The target is an Lsr2 family protein from Corynebacterium.

Target sequence: MIRMARREITQIYDDLDDKPLQETDVHVIRFSIDGSSYVMDVSKENCEKFRNAIVEFIDKARPESISARHLPNQKYNAKDVREWAQARGYEVAVRGKLSRKLIDDYLAANTN

Starting minibinder sequence: SPVLERFAYIMYRFVVNNPDAESEDIILFAKALAKRLGLKFESEIYGPHEVSIFTKKGDYELDVYANGGEMNAEERDLSQ

In silico complex, binder last:
């Protein structure tokens, strides 16, 4: 005798327009304003709508004092890696993606 | 360059807060930002979540590399 199992199915809805979302279309937006935090589930389209709506405010805002050279949580400095590689005759592009092997070689040579 | 540093910081926040963003979404955001800041814009796609963004102001270029919610930035002097 085969017993049928019960399955619970979670349907995620878009928080902006109440439409049901396919799993592949769910985007999660998290943001905070003045110490209050919010989360919403949205479609790709509504995620783009939110991102585009806040660009004007980001453009006018003063960023906190973090320079490009000191961005948080960076494992390596791309300029340092590129300069190191060029000095050693590696074949490296002048801009853009650095290969994983190159980064690994740099880190191995420059971690004490 | 202050404006390129602003671009880099805003891009950093976008990339790290949206680790599942597709390369096209990153490009659309970066293009809108570059336009608002008066920067020239180029991009280079390496995969669905892997892209470089290049912006320029005067003799300086900012090179933003994004991969799956991680970002690195490099500013270089194009004059020499």
């Amino acid at each position: 005798m085969i017993r049928m199992a019960r399955r619970e199915i979670t349907q995620i809805y878009d928080d902006l327009d109440d439409k049901p979302l396919q799993e592949t279309d769910v985007h999660v937006i998290r943001f905070s304003i003045d110490g209050s935090s919010y989360v919403m589930d949205v479609s790709k389209e509504n995620c783009e709508k939110f991102r585009n709506a806040i660009v004007e405010f980001i453009d006018k805002a003063r960023p906190e004092s973090i320079s490009a050279r000191h961005l948080p949580n960076q494992k390596y400095n791309a300029k340092d890696v590129r300069e190191w590689a060029q000095a050693r005759g590696y074949e490296v592009a002048v801009r853009g993606k650095l290969s994983r092997k190159l980064i690994d070689d740099y880190l191995a040579a420059n971690t004490n | 360059s202050p404006v390129l540093e602003r671009f880099a910081y805003i891009m950093y926040r976008f990339v790290v807060n949206n680790p599942d963003a597709e390369s096209e979404d990153i490009i659309l955001f970066a293009k809108a930002l570059a336009k608002r800041l008066g920067l020239k814009f180029e991009s280079e796609i390496y995969g669905p979540h892997e892209v470089s963004i290049f912006t320029k102001k005067g003799d300086y270029e900012l090179d933003v590399y994004a991969n799956g919610g991680e970002m690195n930035a490099e500013e270089r002097d194009l004059s020499q």

Every structure here, and every verdict on whether an edit strengthens, weakens or preserves binding, is computed rather than measured.

## Step 1: Lysine in helix 2

Is the binder edit p.Leu37Lys favourable or unfavourable for binding? It is predicted to be unfavourable, so the starting design remains the reference, our best design so far. Leu37 has no steady target contact, and the variant cannot be placed confidently on the target, so contacts do not explain the loss.

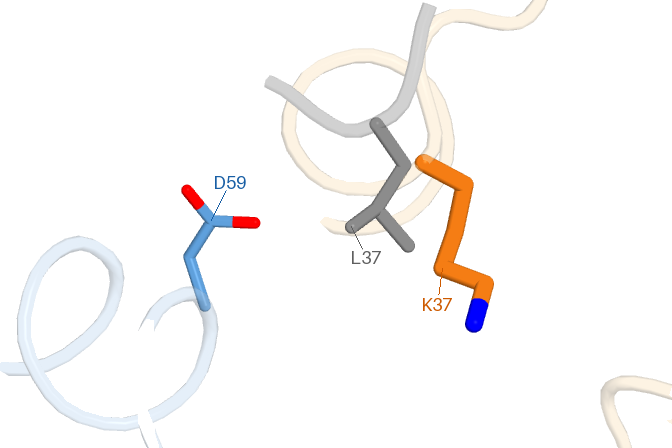
The p.Leu37Lys variant laid onto the reference pose, with the old side chain gray, the new one orange and target Asp59 blue. Dashes in these pictures mark polar contacts in a single prediction; the text counts only contacts that most of the models share.

## Step 2: An acid in helix 1

How does p.Tyr9Glu affect the bound state? Its predicted stability is about the same, and the reference stays. Tyrosine and glutamate both rest against target Ile66, which suggests that this contact does not need an aromatic ring.

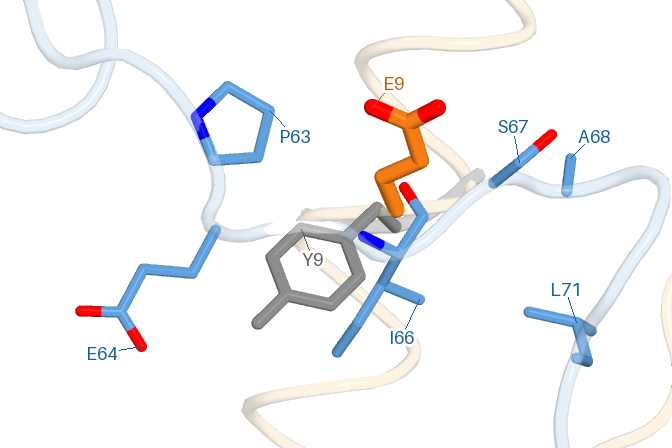
The p.Tyr9Glu edit with target Pro63, Ile66 and Ala68.

## Step 3: An acid in strand 3

Would you expect p.Tyr65Glu to loosen the binder's hold? Yes, the modelled hold loosens, and the edit is dropped. Tyr65 lies against target Lys97, while the variant has no reliable pose. Glutamate could in principle pair with lysine, but a ring along the lysine's hydrocarbon stem may be worth more.

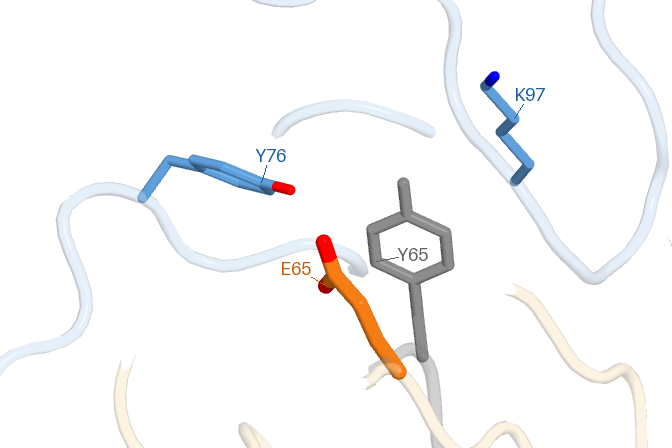
The p.Tyr65Glu variant overlaid on the reference pose, with target Tyr76 and Lys97.

## Step 4: Two edits in strand 4

Does p.Glu70Asp + p.Arg76Leu enhance binding? No, predicted binding falls, and neither edit is kept. In the reference, Glu70 forms a salt bridge with target Lys75. Arg76, though near the like-charged target Arg82, hydrogen-bonds to the target's Val94 backbone and leans on its Arg95. The variant's placement is uncertain, and either the shorter acid or the missing arginine could be responsible.

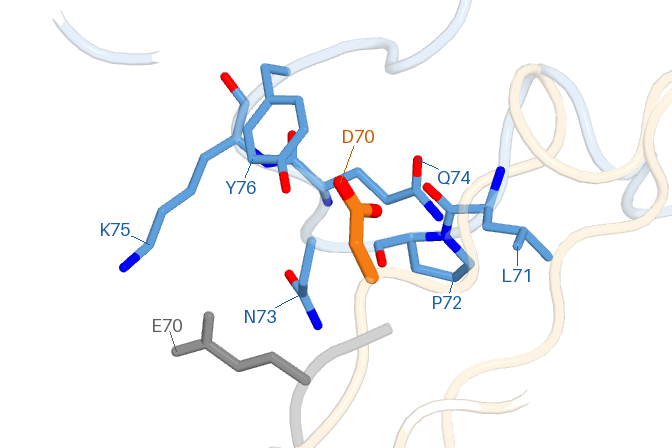
The p.Glu70Asp edit overlaid on the reference pose, with target Gln74, Lys75 and Tyr76.

## Step 5: An edit in each helix

Should p.Arg13Gln + p.Leu37Lys help the binder engage the target? Yes, it is predicted to help, and this variant becomes the reference. Where leucine had no steady partner, Lys37 makes a salt bridge with target Asp59. Binder Leu33 also settles against target Val55 and Asp59, and binder Arg6 bonds to the backbone of target Ala61.

The same lysine fares worse alone in step 1, so its effect appears to depend on position 13. Neither arginine nor glutamine there touches the target steadily, so the contacts leave that link unexplained.

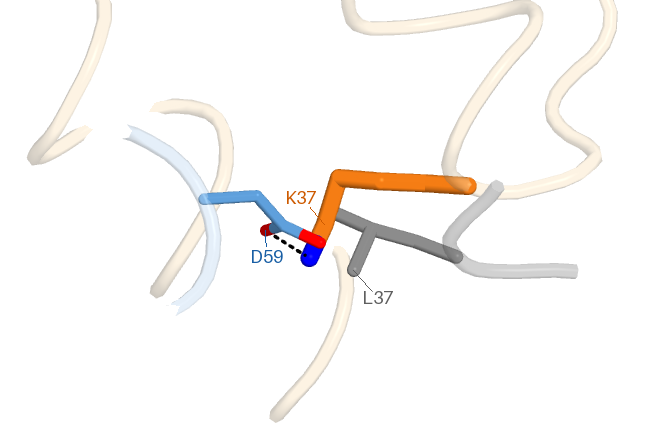
The p.Leu37Lys edit with target Asp59.

## Step 6: Helix 1 and strand 2

Is p.Tyr9His + p.Ser52Ala favourable for binding? It is predicted to be strongly unfavourable, and the reference stands. Tyr9 now sits against target Pro63, while Ser52 only grazes target Gly96 and Lys97. With no dependable pose for the variant, the loss cannot be pinned on either edit.

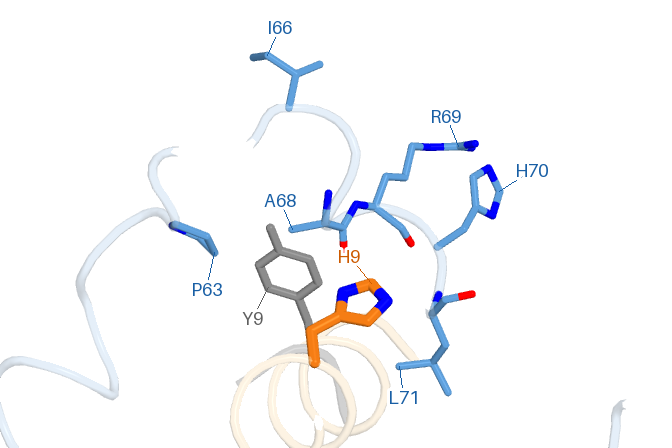
The p.Tyr9His edit with target Pro63, Ile66, Ala68 and Leu71.

## Step 7: Neighbouring turns of helix 2

What does p.Leu33His + p.Arg36Gly do to the bound state? The modelled complex is destabilised, so both edits are set aside. Leu33 touches target Val55 and Asp59; His33 keeps the first, hydrogen-bonds to the second and adds target Ile58. Gly36, however, gives up arginine's salt bridge to target Glu56, and binder Phe29 loses target Ile58. Those losses, along with glycine's tendency to weaken helices, may outweigh the gains.

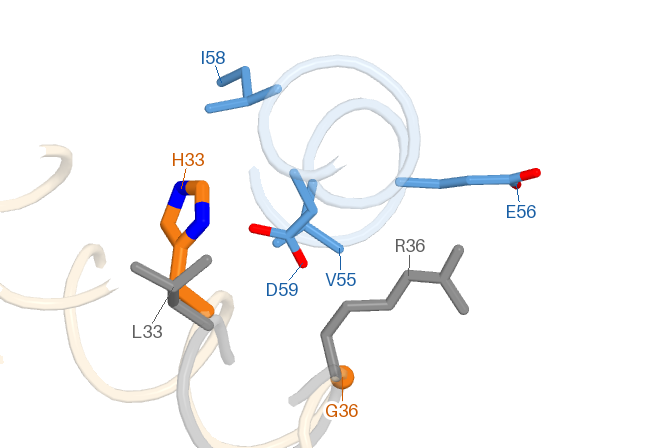
The p.Leu33His + p.Arg36Gly edits with target Val55, Glu56, Ile58 and Asp59.

## Step 8: Threonine in strand 1

Would p.Tyr46Thr loosen the binder's grip? Yes, a looser grip is predicted, and tyrosine stays. Tyr46 both lies against target Lys97 and hydrogen-bonds to its backbone. Threonine is probably too short to do both, though the variant gives no trustworthy pose to check.

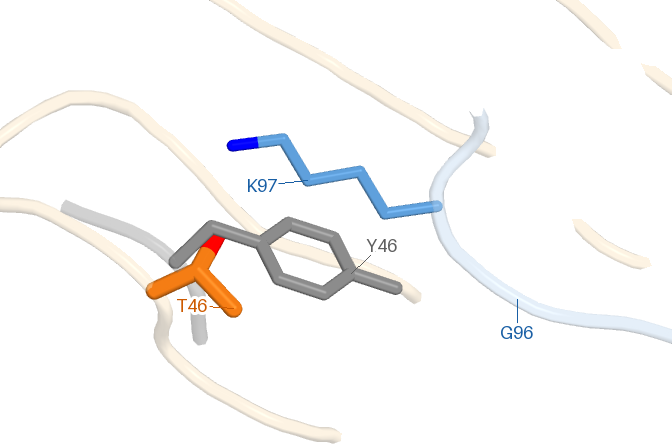
The p.Tyr46Thr edit with target Gly96 and Lys97.

## Step 9: Alanine in strand 2

Does p.Phe54Ala enhance binding? No, it reduces computed binding and is not kept. Phe54 covers target Arg95 and Gly96. The variant's position is unresolved, but a methyl group is unlikely to fill the space left by the ring.

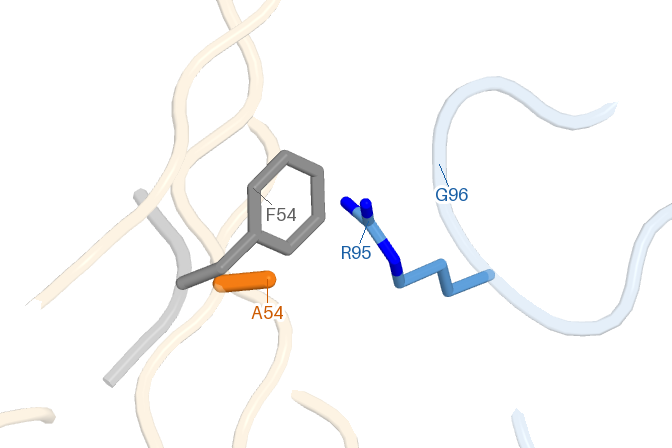
The p.Phe54Ala edit with target Arg95 and Gly96.

## Step 10: Histidine in helix 2

Would you expect p.Arg36His to help engagement? Yes, the prediction improves, making this the new reference. Arg36 contacts only target Glu56, with which it forms a salt bridge. His36 fits against target Val55, Glu56 and Asp59 and hydrogen-bonds to Asp59. Elsewhere, binder Leu33 leaves that aspartate, binder Arg6 gains a salt bridge to it, and binder Tyr9 reaches target Ala68 and Arg69. The Glu56 salt bridge thus seems dispensable when a compact polar ring takes over, something glycine cannot offer in step 7.

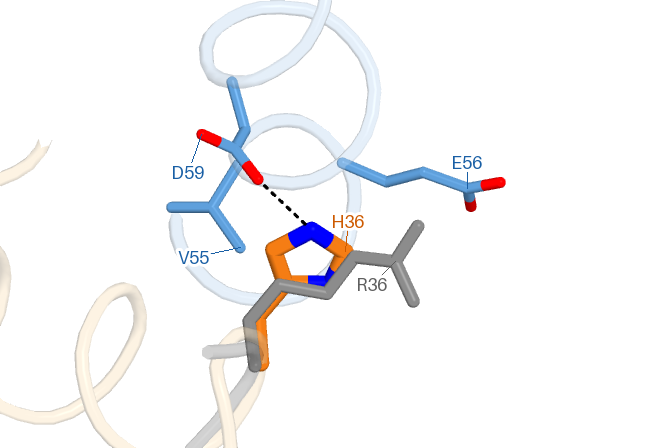
The p.Arg36His edit with target Val55, Glu56 and Asp59.

## Step 11: Two shorter side chains

Is p.Glu24Asp + p.Asn72Ser favourable or unfavourable? The prediction is unfavourable, so the reference is unchanged. Glu24 touches target His27 and pairs with target Lys44, whereas Asp24 merely brushes His27. Asn72 hydrogen-bonds to the target's Gln74 and Tyr76 backbone, whereas Ser72 hardly reaches them. Lost reach at either site could account for the result.

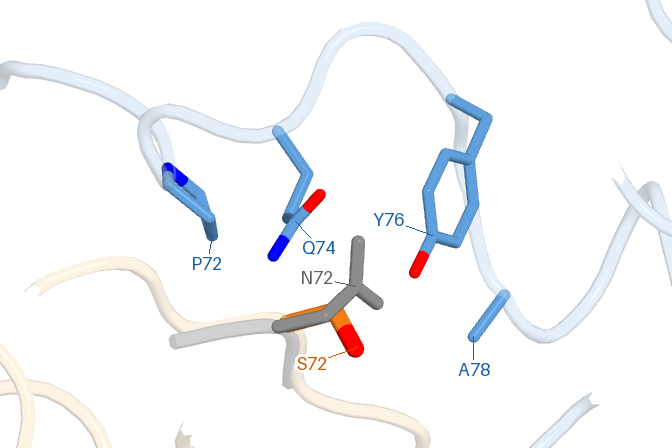
The p.Asn72Ser edit with target Gln74, Tyr76 and Ala78.

## Step 12: Moving a branch point

How would you characterise the impact of p.Leu28Ile on the bound state? It is predicted to be stabilising, and the edit joins the reference. Leu28 meets target Lys44 and Glu48, while Ile28 meets target Cys47, Glu48 and Arg51. Binder Ala32 also gains contact with target Val55. Since both side chains are hydrophobic and equal in size, the benefit probably comes from shape.

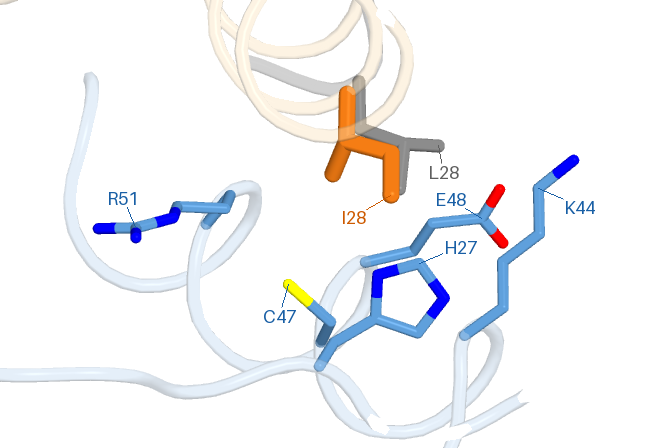
The p.Leu28Ile edit with target Lys44, Cys47, Glu48 and Arg51.

## Step 13: Charges on the sheet

Should p.Lys56Asp + p.Asp63His loosen the hold? Yes, the computed hold weakens, and the pair is dropped. Asp56 removes a positive charge near target Arg95 but finds no steady partner. His63 rests on target Gly96, without aspartate's bond to that backbone or its salt bridge to target Arg82. Binder Tyr46 also loses its hydrogen bond to target Lys97. Removing the acid at 63 is a plausible cause, though it is not tested alone.

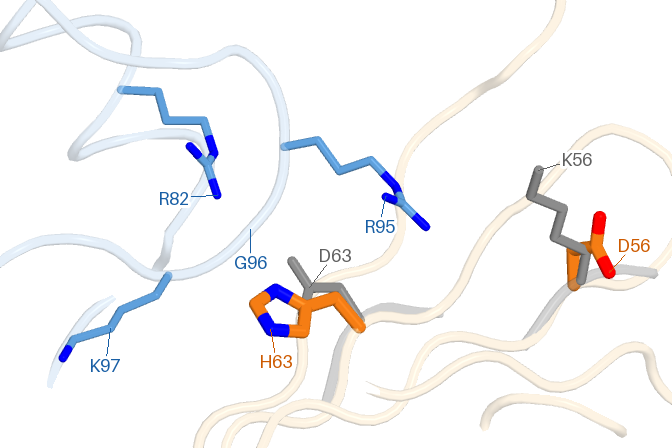
The p.Lys56Asp + p.Asp63His edits with target Arg82, Arg95, Gly96 and Lys97.

## Step 14: Leucine in strand 2

Does the p.Phe54Leu variant enhance binding? No, binding is predicted to drop, so phenylalanine remains. Leucine keeps the contact with target Arg95 but misses target Gly96. That arginine gains bonds to binder Ser52 and Asp63 while losing its salt bridges to binder Glu42 and Glu61. Hydrophobicity alone seems insufficient here, and the flat ring may help position the arginine.

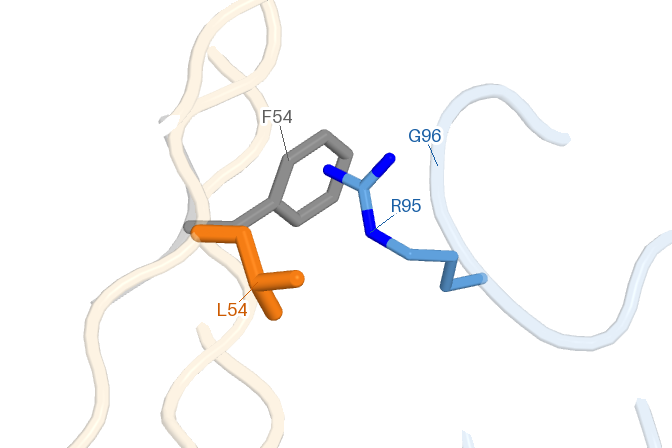
The p.Phe54Leu edit with target Arg95 and Gly96.

## Step 15: A longer acid in strand 3

Would p.Asp63Glu help the binder engage? No, modelled engagement seems unaffected, and the reference keeps aspartate. Both acids pair with target Arg82 and bond to the backbone of target Gly96, with glutamate adding some packing there. Charge appears to matter more than length at this position.

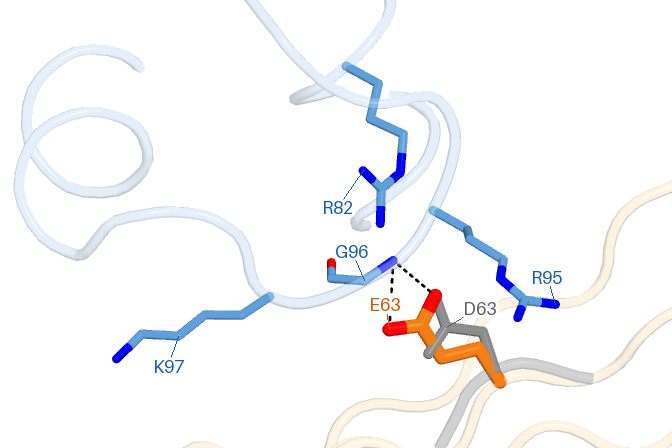
The p.Asp63Glu edit with target Arg82 and Gly96.

## Step 16: Charges at two hydrophobic positions

Is p.Ile10Lys + p.Phe54Glu favourable for binding? It is computed to be very unfavourable, and neither edit is carried forward. Lys10 retains isoleucine's contacts with target Ile58 and Asp59 and adds backbone hydrogen bonds, but Glu54 loses the ring's contacts with target Arg95 and Gly96. The pose shifts, and binder Arg6, Leu33 and His36 each lose a contact. Steps 9 and 14 cast suspicion on position 54, although Lys10 may contribute.

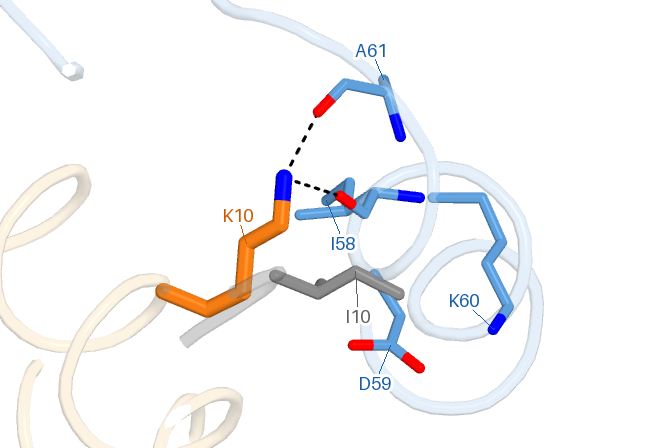
The p.Ile10Lys edit with target Ile58, Asp59 and Ala61.

## Step 17: A loop and strand 4

How does p.Glu22Lys + p.Ala73His affect the bound state? The predicted complex is stabilised, and this variant becomes the reference. Neither original residue has a steady target contact. His73 nestles against target Leu71 and Gln74, hydrogen-bonding to the latter through both side chain and backbone, while Lys22 just skims target Val26. Binder Tyr9 gains target Leu71, and binder Glu24 loses packing against target Lys44. Histidine looks the likelier contributor, but no variant separates the two.

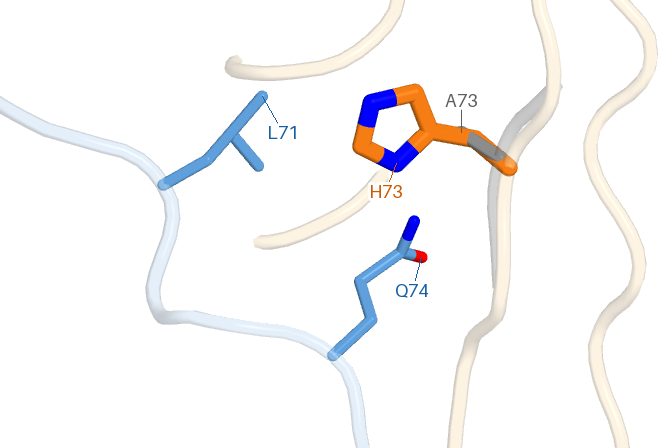
The p.Ala73His edit with target Leu71 and Gln74.

## What this target wants

The best design overall carries p.Arg13Gln + p.Glu22Lys + p.Leu28Ile + p.Arg36His + p.Leu37Lys + p.Ala73His. It ranks far above the start in predicted binding, with a confidently modelled interface.

Its sequence: SPVLERFAYIMYQFVVNNPDAKSEDIIIFAKALAKHKGLKFESEIYGPHEVSIFTKKGDYELDVYANGGEMNHEERDLSQ

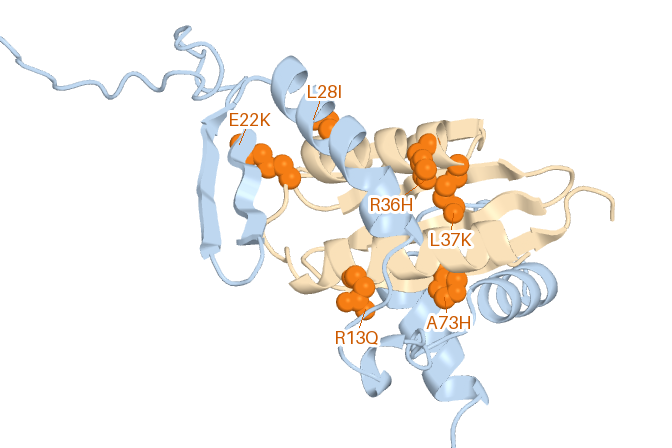
The whole final complex, with the target pale blue, the binder pale orange and side chains that differ from the start as orange spheres.

Against the target's helical face from Cys47 to Asp59, the predictions favour hydrophobic binder residues, with Ile28 preferred to leucine and Ile10, Phe29 and Leu33 retained. Around target Asp59 they favour hydrogen-bond donors and positive charges: binder Arg6, His36 and Lys37, the last only when accompanied by Gln13.

Along the target's Arg95 to Lys97 loop, they favour aromatic rings at binder positions 46, 54 and 65, bordered by acids at 42, 50 and 61. Either acid at binder position 63 suits target Arg82, and binder Asn72 and His73 supply hydrogen bonds to target Gln74.

Above all, the predictions argue against shrinking those three aromatic rings or swapping them for acids, even beside a basic loop. More tentatively, since the evidence comes from paired edits, they discourage glycine at binder position 36, losing the acid at 63 and shortening the polar side chains at 24 and 72.